A nanobody against a peptidase A2 domain

The surface covered by this nanobody was mostly β-strand, with aromatic, aliphatic and proline side chains lying beside a strand edge and flanked by lysines. It belonged to a peptidase A2 domain-containing protein from unclassified Candidatus Peregrinibacteria. All structures and binding outcomes described here were computed, not measured.

Target sequence: MIVFPYIEFLGLAEERVFRPMIPVTFKANGKIFKSYALIDSGADYSILPIEIAGKFKLDLASQPQYRILGAGGNSFTIYKSSVEIEHIIKKSGFREIKWKSIVFFAESGSTILLGQNGFLNRFKVILNGKNKEVEIAQ

Starting nanobody: QVQLVESGGGLVQAGDSLRLSCAASGRTDTIFEMGWFRQAPGKERERVASIRWIVGWTDYADSVKGRFTISRDNAKRTLYLQMNTLKPEDTAVYYCAAETIYGDDYWGQGTQVTVSS

Modelled complex:
């Protein structure tokens, strides 16, 4: 079981705010992108910024695209990935978790989301808000 | 595209302290993680300590826990290693390393630390 602390941010009133974000390595076409991803039980799919598709040299021109409504009421376009994206979660002293899944690339937003299909449906994930820790088991 | 320059090595006695510095330049905006590695003569290079650059999460080899402290100054783009209670077995060349968000690794030239009994 891999354990990550929540990541601290400053809130609107400059209070300490903690989010369940974990480090994830994404890989496709021999290219790597490392970032922190928000665990989002309200997302049906994992969502990455479309700039990452460019880094992976993915051709999204013929892929299905969809308009979706964001939390603030704004709509934006997402594109289904043309290939499965490799996901790697690792921490020193723990066994690596690696899997492939389809993600969607969003034209708006910079936050990487790990959603139900492609993540939460595959793993036991514990969001321990009291201890501010994420626990992940296969 | 990232250049790393170590400083602060030298010859000290057992029980002494040293502070190593690593100045980063170039595309430092791409740094995901930085760390210190060391290699003694005839031994494999080993990780000493690391820090996730943005979030500040640290990790230490068991042999240095409680004695060494890794830290960073984001404004100066500088990584530090405070080495306290030095032992002869800490004698090694110490290397600064950086891994980018694209998985690229960069290494400094190394700085010698020698701890005499």
């Amino acid at each position: 079981m891999i354990v990550f602390p929540y990541i601290e941010f400053l809130g609107l009133a400059e209070e300490r705010v903690f989010r369940p974000m974990i480090p994830v390595t994404f890989k496709a076409n021999g290219k790597i992108f490392k970032s922190y991803a928000l665990i989002d039980s309200g997302a049906d799919y994992s969502i990455l910024p479309i700039e990452i598709a460019g880094k992976f040299k993915l051709d999204l021109a013929s892929q299905p695209q969809y308009r979706i409504l964001g939390a603030g009421g704004n709509s934006f376009t997402i594109y289904k990935s043309s290939v499965e994206i490799e996901h790697i979660i690792k921490k020193s002293g723990f066994r690596e978790i690696k899997w492939k899944s389809i993600v969607f690339f969003a034209e708006s937003g910079s936050t990487i989301l790990l959603g139900q299909n492609g993540f939460l449906n595959r793993f036991k994930v514990i969001l321990n808000g009291k201890n501010k820790e994420v626990e992940i088991a296969q | 595209q990232v250049q790393l320059v170590e400083s602060g090595g030298g010859l000290v006695q057992a029980g002494d302290s040293l502070r190593l510095s690593c100045a980063a330049s170039g595309r430092t905006d791409t740094i995901f993680e930085m760390g210190w590695f060391r290699q003694a003569p005839g031994k494999e290079r080993e990780r000493v300590a690391s820090i996730r650059w943005i979030v500040g999460w640290t990790d230490y080899a068991d042999s240095v826990k409680g004695r060494f402290t890794i830290s960073r100054d984001n404004a100066k783009r500088t990584l530090y290693l405070q080495m306290n209670t030095l032992k002869p077995e800490d004698t090694a060349v110490y290397y600064c390393a950086a891994e980018t968000i694209y998985g690229d690794d960069y290494w400094g030239q190394g700085t010698q630390v020698t701890v005499s009994s």

Numbering runs sequentially along each chain and follows no antibody scheme. In the starting design, the first running best, the binder's CDR2 covered the hydrophobic patch. Trp57 lay across target Phe4, Pro5, Ile7, Pro23 and Tyr36, Val55 met Ile7 and Tyr36, and Arg52 rested on Pro23. Phe32 of CDR1 lay along target Lys34, Ser35 and Tyr36. From CDR3, Glu99 formed a salt bridge with target Lys34, Ile101 touched Phe33 and shared a main-chain hydrogen bond with Lys34, and Tyr102 sat against Phe33 and the helix residue Lys55.

The first variant, D59Q in CDR2, was predicted to bind far worse than the start. Asp59 had only grazed Ser92 in a target loop, and with glutamine there the nanobody could not be placed reliably. The negative charge or shorter side chain may have mattered, but so faint a contact did not explain the loss.

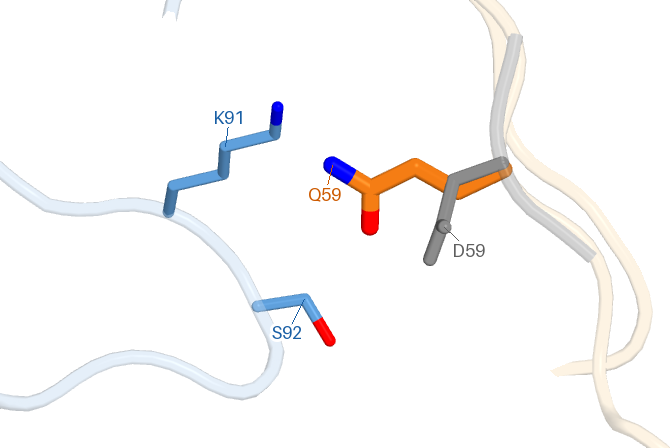
D59Q overlaid on the earlier pose near target Lys91 and Ser92, with the old side chain gray, the new one orange and target residues blue. The close-ups each come from a single predicted structure, whose polar contacts are dashed; the text goes by what most predictions agree on, which may be fewer bonds.

V55L with I101H was predicted to impair binding severely. No dependable binding mode emerged. Leucine may have crowded target Ile7 and Tyr36, or the more polar histidine may have suited Phe33 poorly, but the two effects could not be separated.

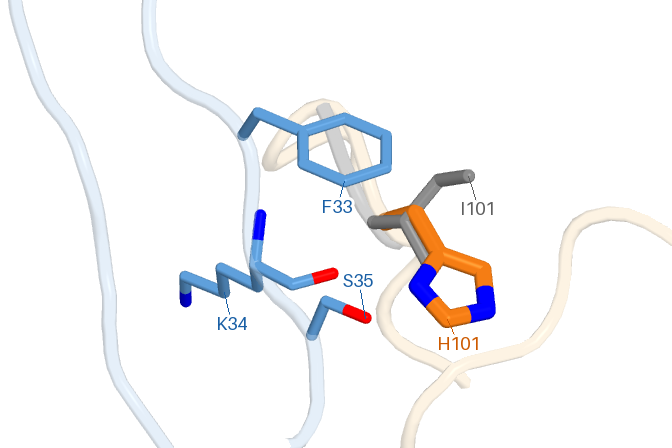
I101H beside target Phe33, Lys34 and Ser35.

For G103L in CDR3, predicted affinity was far lower. Gly103 had made only glancing contact with target Ile32 and Lys34, and the variant's placement was uncertain. Glycine takes up little room and permits unusual backbone angles, either of which the loop may have needed.

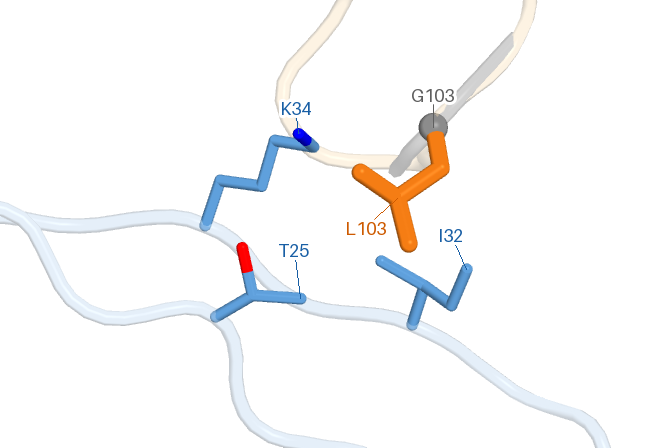
G103L overlaid on the earlier pose near target Thr25, Ile32 and Lys34.

The combination of D59E, Y102F and G103K was predicted to be very harmful. It lengthened the acid near target Ser92, removed a hydroxyl near Lys55 and put a positive charge near Lys34, leaving no trustworthy complex. Losing Gly103 again was a plausible cause, although it was not isolated here.

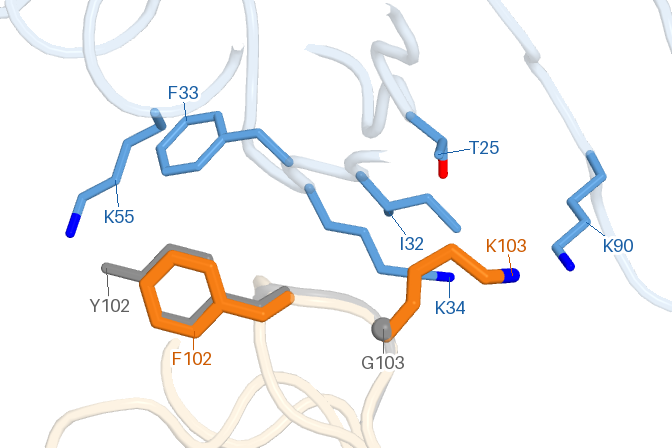
Y102F and G103K overlaid on the earlier pose near target Ile32, Phe33, Lys34 and Lys55.

A variant carrying F32Y, I101Q and Y102P was predicted to bind much worse. Its contacts could not be read with confidence. Proline removed the ring that had met target Phe33 and Lys55 and may have distorted CDR3, while the other substitutions added polarity at packing positions.

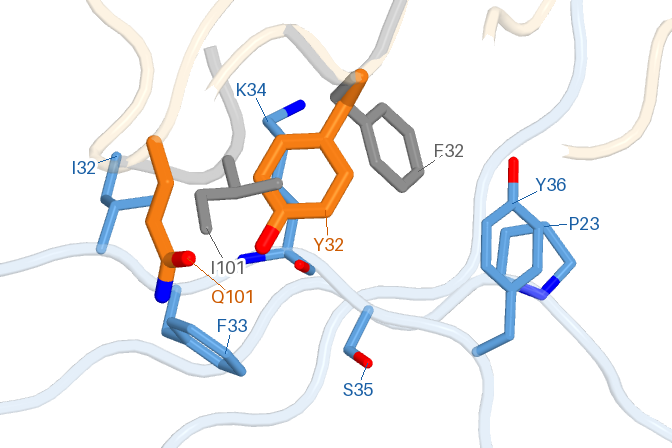
Binder F32Y and I101Q overlaid on the earlier pose along target Phe33, Lys34, Ser35 and Tyr36.

With F32R, W57R and I101L, predicted affinity fell sharply. The model found no convincing way to seat the nanobody. Both aromatic rings that had touched target Tyr36 became arginines, and burying charge on this hydrophobic surface was probably costly, though I101L could also have contributed.

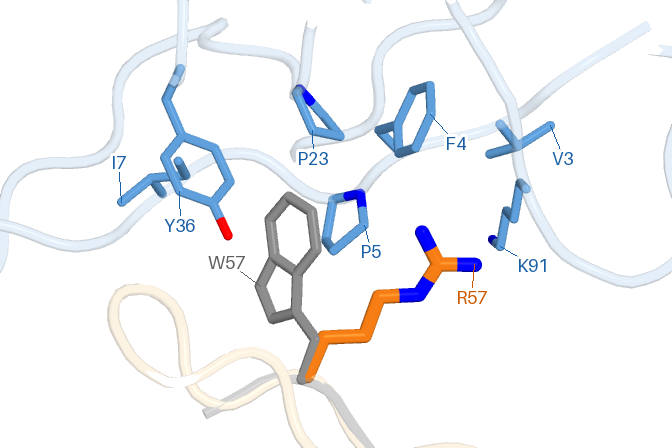
W57R overlaid on the earlier pose among target Phe4, Pro5, Ile7, Pro23 and Tyr36.

R52L with W57Y was predicted to be harmless, binding about as well as the start, which remained the running best. Leu52 kept the contact with target Pro23 and added Tyr36. Tyr57 held on to Pro5 but gave up Phe4, Ile7, Pro23 and Tyr36, instead touching and hydrogen bonding to target Lys91. Gains and losses may have cancelled.

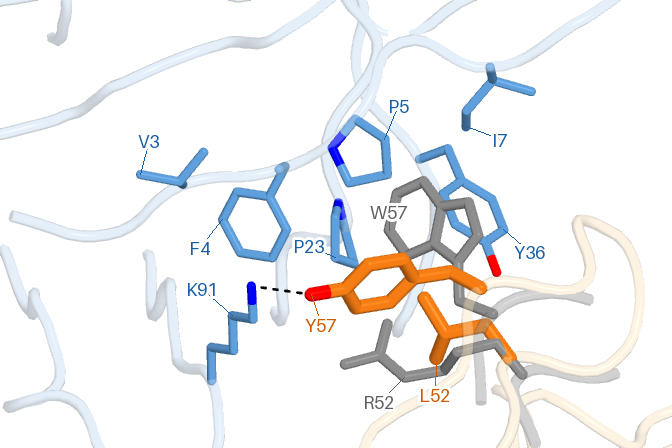
W57Y and R52L with target Pro5, Pro23, Tyr36 and Lys91.

Together, F32V, W57Y and Y102V were predicted to impair binding greatly. No reliable interface remained to inspect. Since Tyr57 had just been tolerated, albeit alongside Leu52, suspicion fell on the valines, which offered much less surface than the rings they replaced along the target strand from Phe33 to Tyr36.

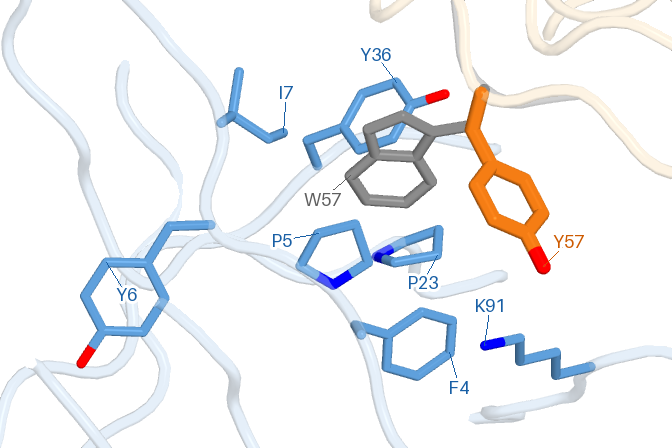
W57Y overlaid on the earlier pose near target Phe4, Pro5, Ile7 and Lys91.

V55F alone gave a much lower predicted affinity. Valine had fitted against target Ile7 and Tyr36, whereas the phenylalanine variant had no well-defined position on the target. This suggested limited room at binder position 55, consistent with the earlier variant containing leucine there.

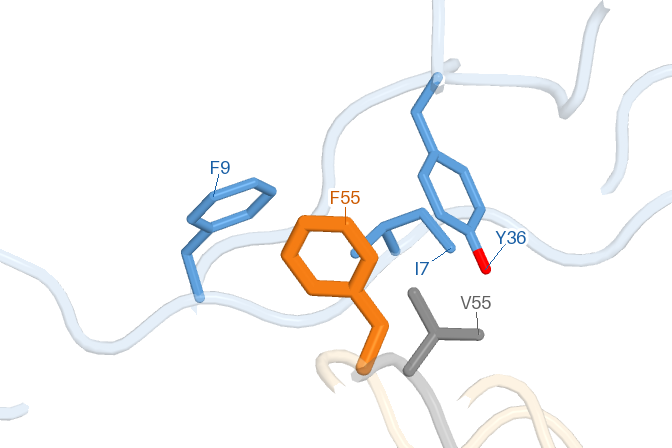
V55F beside target Ile7, Phe9 and Tyr36.

Y102K was predicted to be very harmful by itself. Tyrosine had lain against target Phe33 and Lys55, and with lysine the binding mode became uncertain. The likely reasons were the loss of aromatic packing and the arrival of a positive charge beside a target lysine.

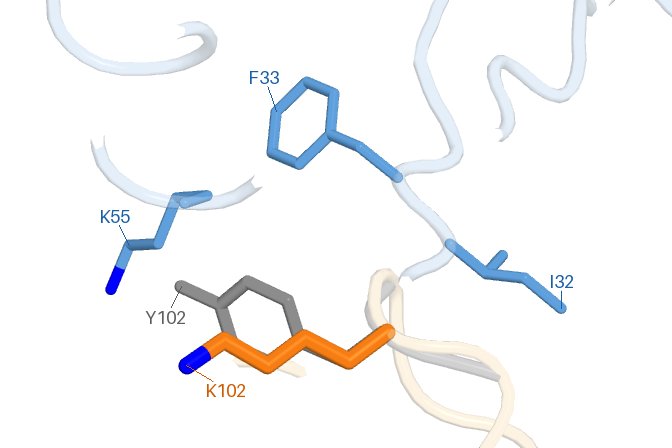
Y102K overlaid on the earlier pose near target Ile32, Phe33 and Lys55.

I54F with V55P was predicted to improve binding, and this variant became the running best. Ile54 had made no lasting contact, but Phe54 reached target Ile7, Phe9 and Tyr36, with a backbone hydrogen bond to Tyr36. Pro55, compact like valine, kept Ile7 and Tyr36, while binder Phe32 lost target Ser35. Wider coverage of the hydrophobic patch was an attractive explanation, although neither substitution was tested alone.

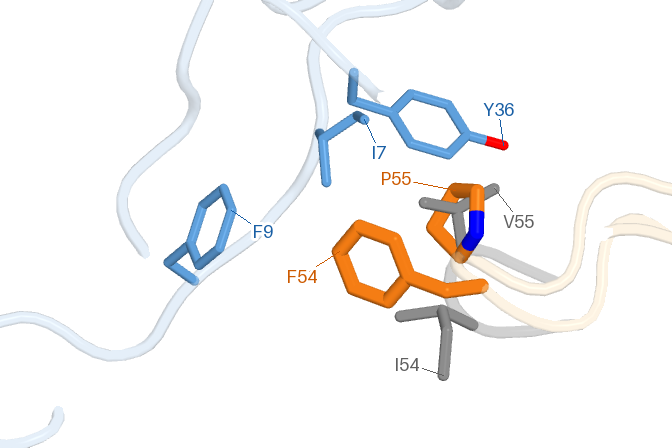
I54F and V55P with target Ile7, Phe9 and Tyr36.

Adding R52L to that design raised predicted affinity, and the substitution was carried forward. Arg52 had rested on target Pro23, whereas Leu52 only brushed Pro23 and Tyr36. Elsewhere in the binder, Phe32 regained target Ser35, Asp59 gained a hydrogen bond to Ser92, and Trp57 lost Tyr36. Leucine's own contacts did not explain the gain, but removing a long, charged side chain from the hydrophobic patch may have let its neighbours settle.

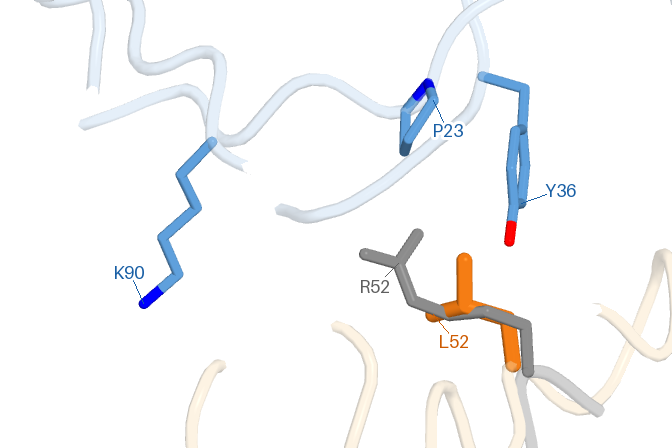
R52L near target Pro23, Tyr36 and Lys90.

The variant with F32V and Y102V was predicted to bind far worse than the new running best. Binder Phe32 had covered target Lys34, Ser35 and Tyr36, and Tyr102 by now hydrogen bonded to Lys55 as well as touching it and Phe33. With both rings gone, no credible complex was found. The pair was therefore damaging even with Trp57 intact, though each valine's share remained unknown.

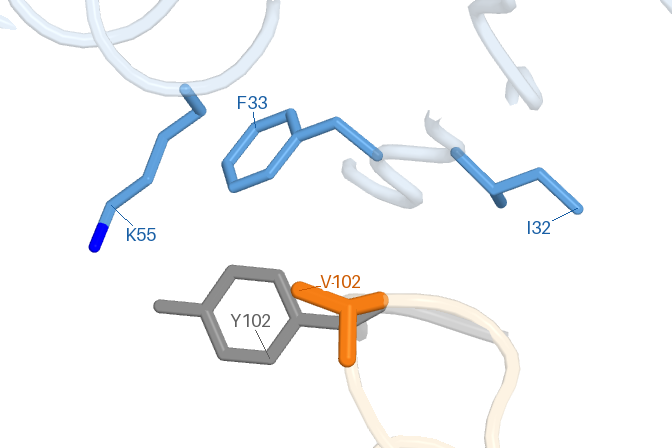
Y102V overlaid on the earlier pose beside target Ile32, Phe33 and Lys55.

F54R, W57L and I101Q together lowered predicted affinity and were not kept. Arg54 still reached target Ile7, Phe9 and Tyr36. Leu57 retained Phe4 and Pro5 but exchanged Ile7 and Pro23 for Lys91. Gln101 kept Phe33 and the main-chain bond to Lys34, adding packing against Lys34 and a further hydrogen bond to its backbone. Binder Phe32 and Leu52 both gained target Pro23, and Phe32 made a backbone hydrogen bond to Tyr36. These additions apparently did not make up for what was lost, perhaps the broad aromatic cover of the hydrophobic patch.

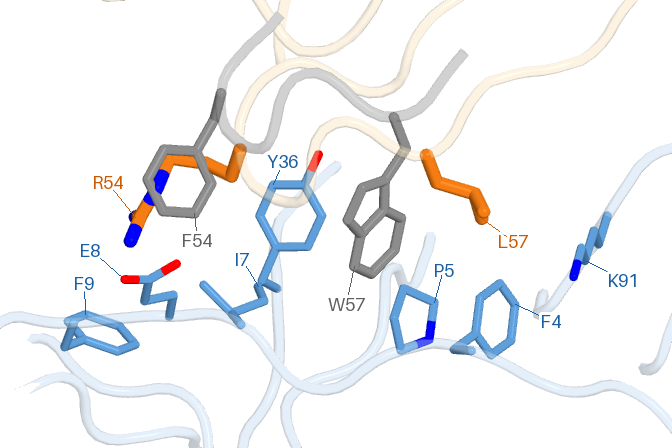
W57L and F54R with target Phe4, Pro5, Ile7, Phe9, Tyr36 and Lys91.

With T30S, P55V and Y102F, predicted affinity was higher, and the variant became the running best. Position 30 in CDR1 had no persistent target contact before or after. Pro55 had by then touched only target Tyr36, and the restored valine reached Ile7 too. Phe102 stayed against Phe33 and Lys55 without tyrosine's hydrogen bond, suggesting that the hydroxyl was dispensable. Binder Leu52 gained target Pro23, while Phe54 lost Ile7 and Ile101 lost Phe33. No single substitution could be credited.

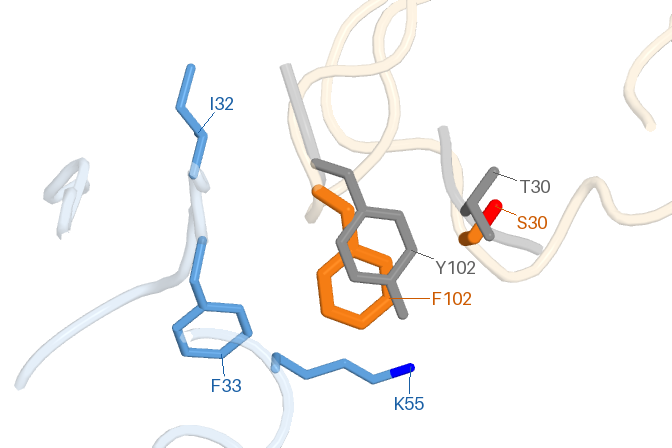
Y102F and T30S, shown with target Ile32, Phe33 and Lys55.

That variant was the best overall, with a confidently modelled interface and far better predicted binding than the start. It carried T30S, R52L, I54F and Y102F, position 55 having returned to valine.

Final nanobody: QVQLVESGGGLVQAGDSLRLSCAASGRTDSIFEMGWFRQAPGKERERVASILWFVGWTDYADSVKGRFTISRDNAKRTLYLQMNTLKPEDTAVYYCAAETIFGDDYWGQGTQVTVSS

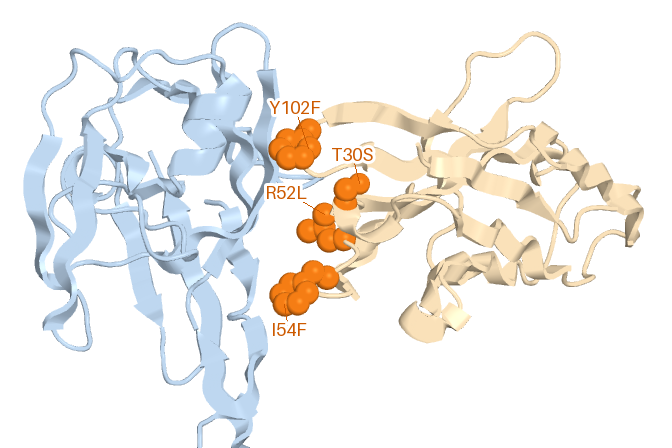
The whole final complex, with the target pale blue, the binder pale orange and the side chains that differ from the start as orange spheres.

For this target, the predictions favored a hydrophobic CDR2: phenylalanine at binder position 54 against target Phe9 and Tyr36, a compact valine or proline at 55 by Ile7 and Tyr36, tryptophan at 57 across Phe4, Pro5, Ile7 and Pro23, and leucine over arginine at 52 beside Pro23. In CDR3 they favored an aromatic ring at 102 against target Phe33 and Lys55, with or without a hydroxyl. The best design also kept binder Phe32 along the target strand, and held target Lys34 through the Glu99 salt bridge and the Ile101 backbone, although none of these binder positions was varied alone.

The predictions argued most directly against a bulky ring at binder position 55, lysine at 102, leucine in place of Gly103 and glutamine in place of Asp59. Combined substitutions also cautioned against trading the rings at 32, 54, 57 and 102 for charged or smaller aliphatic side chains.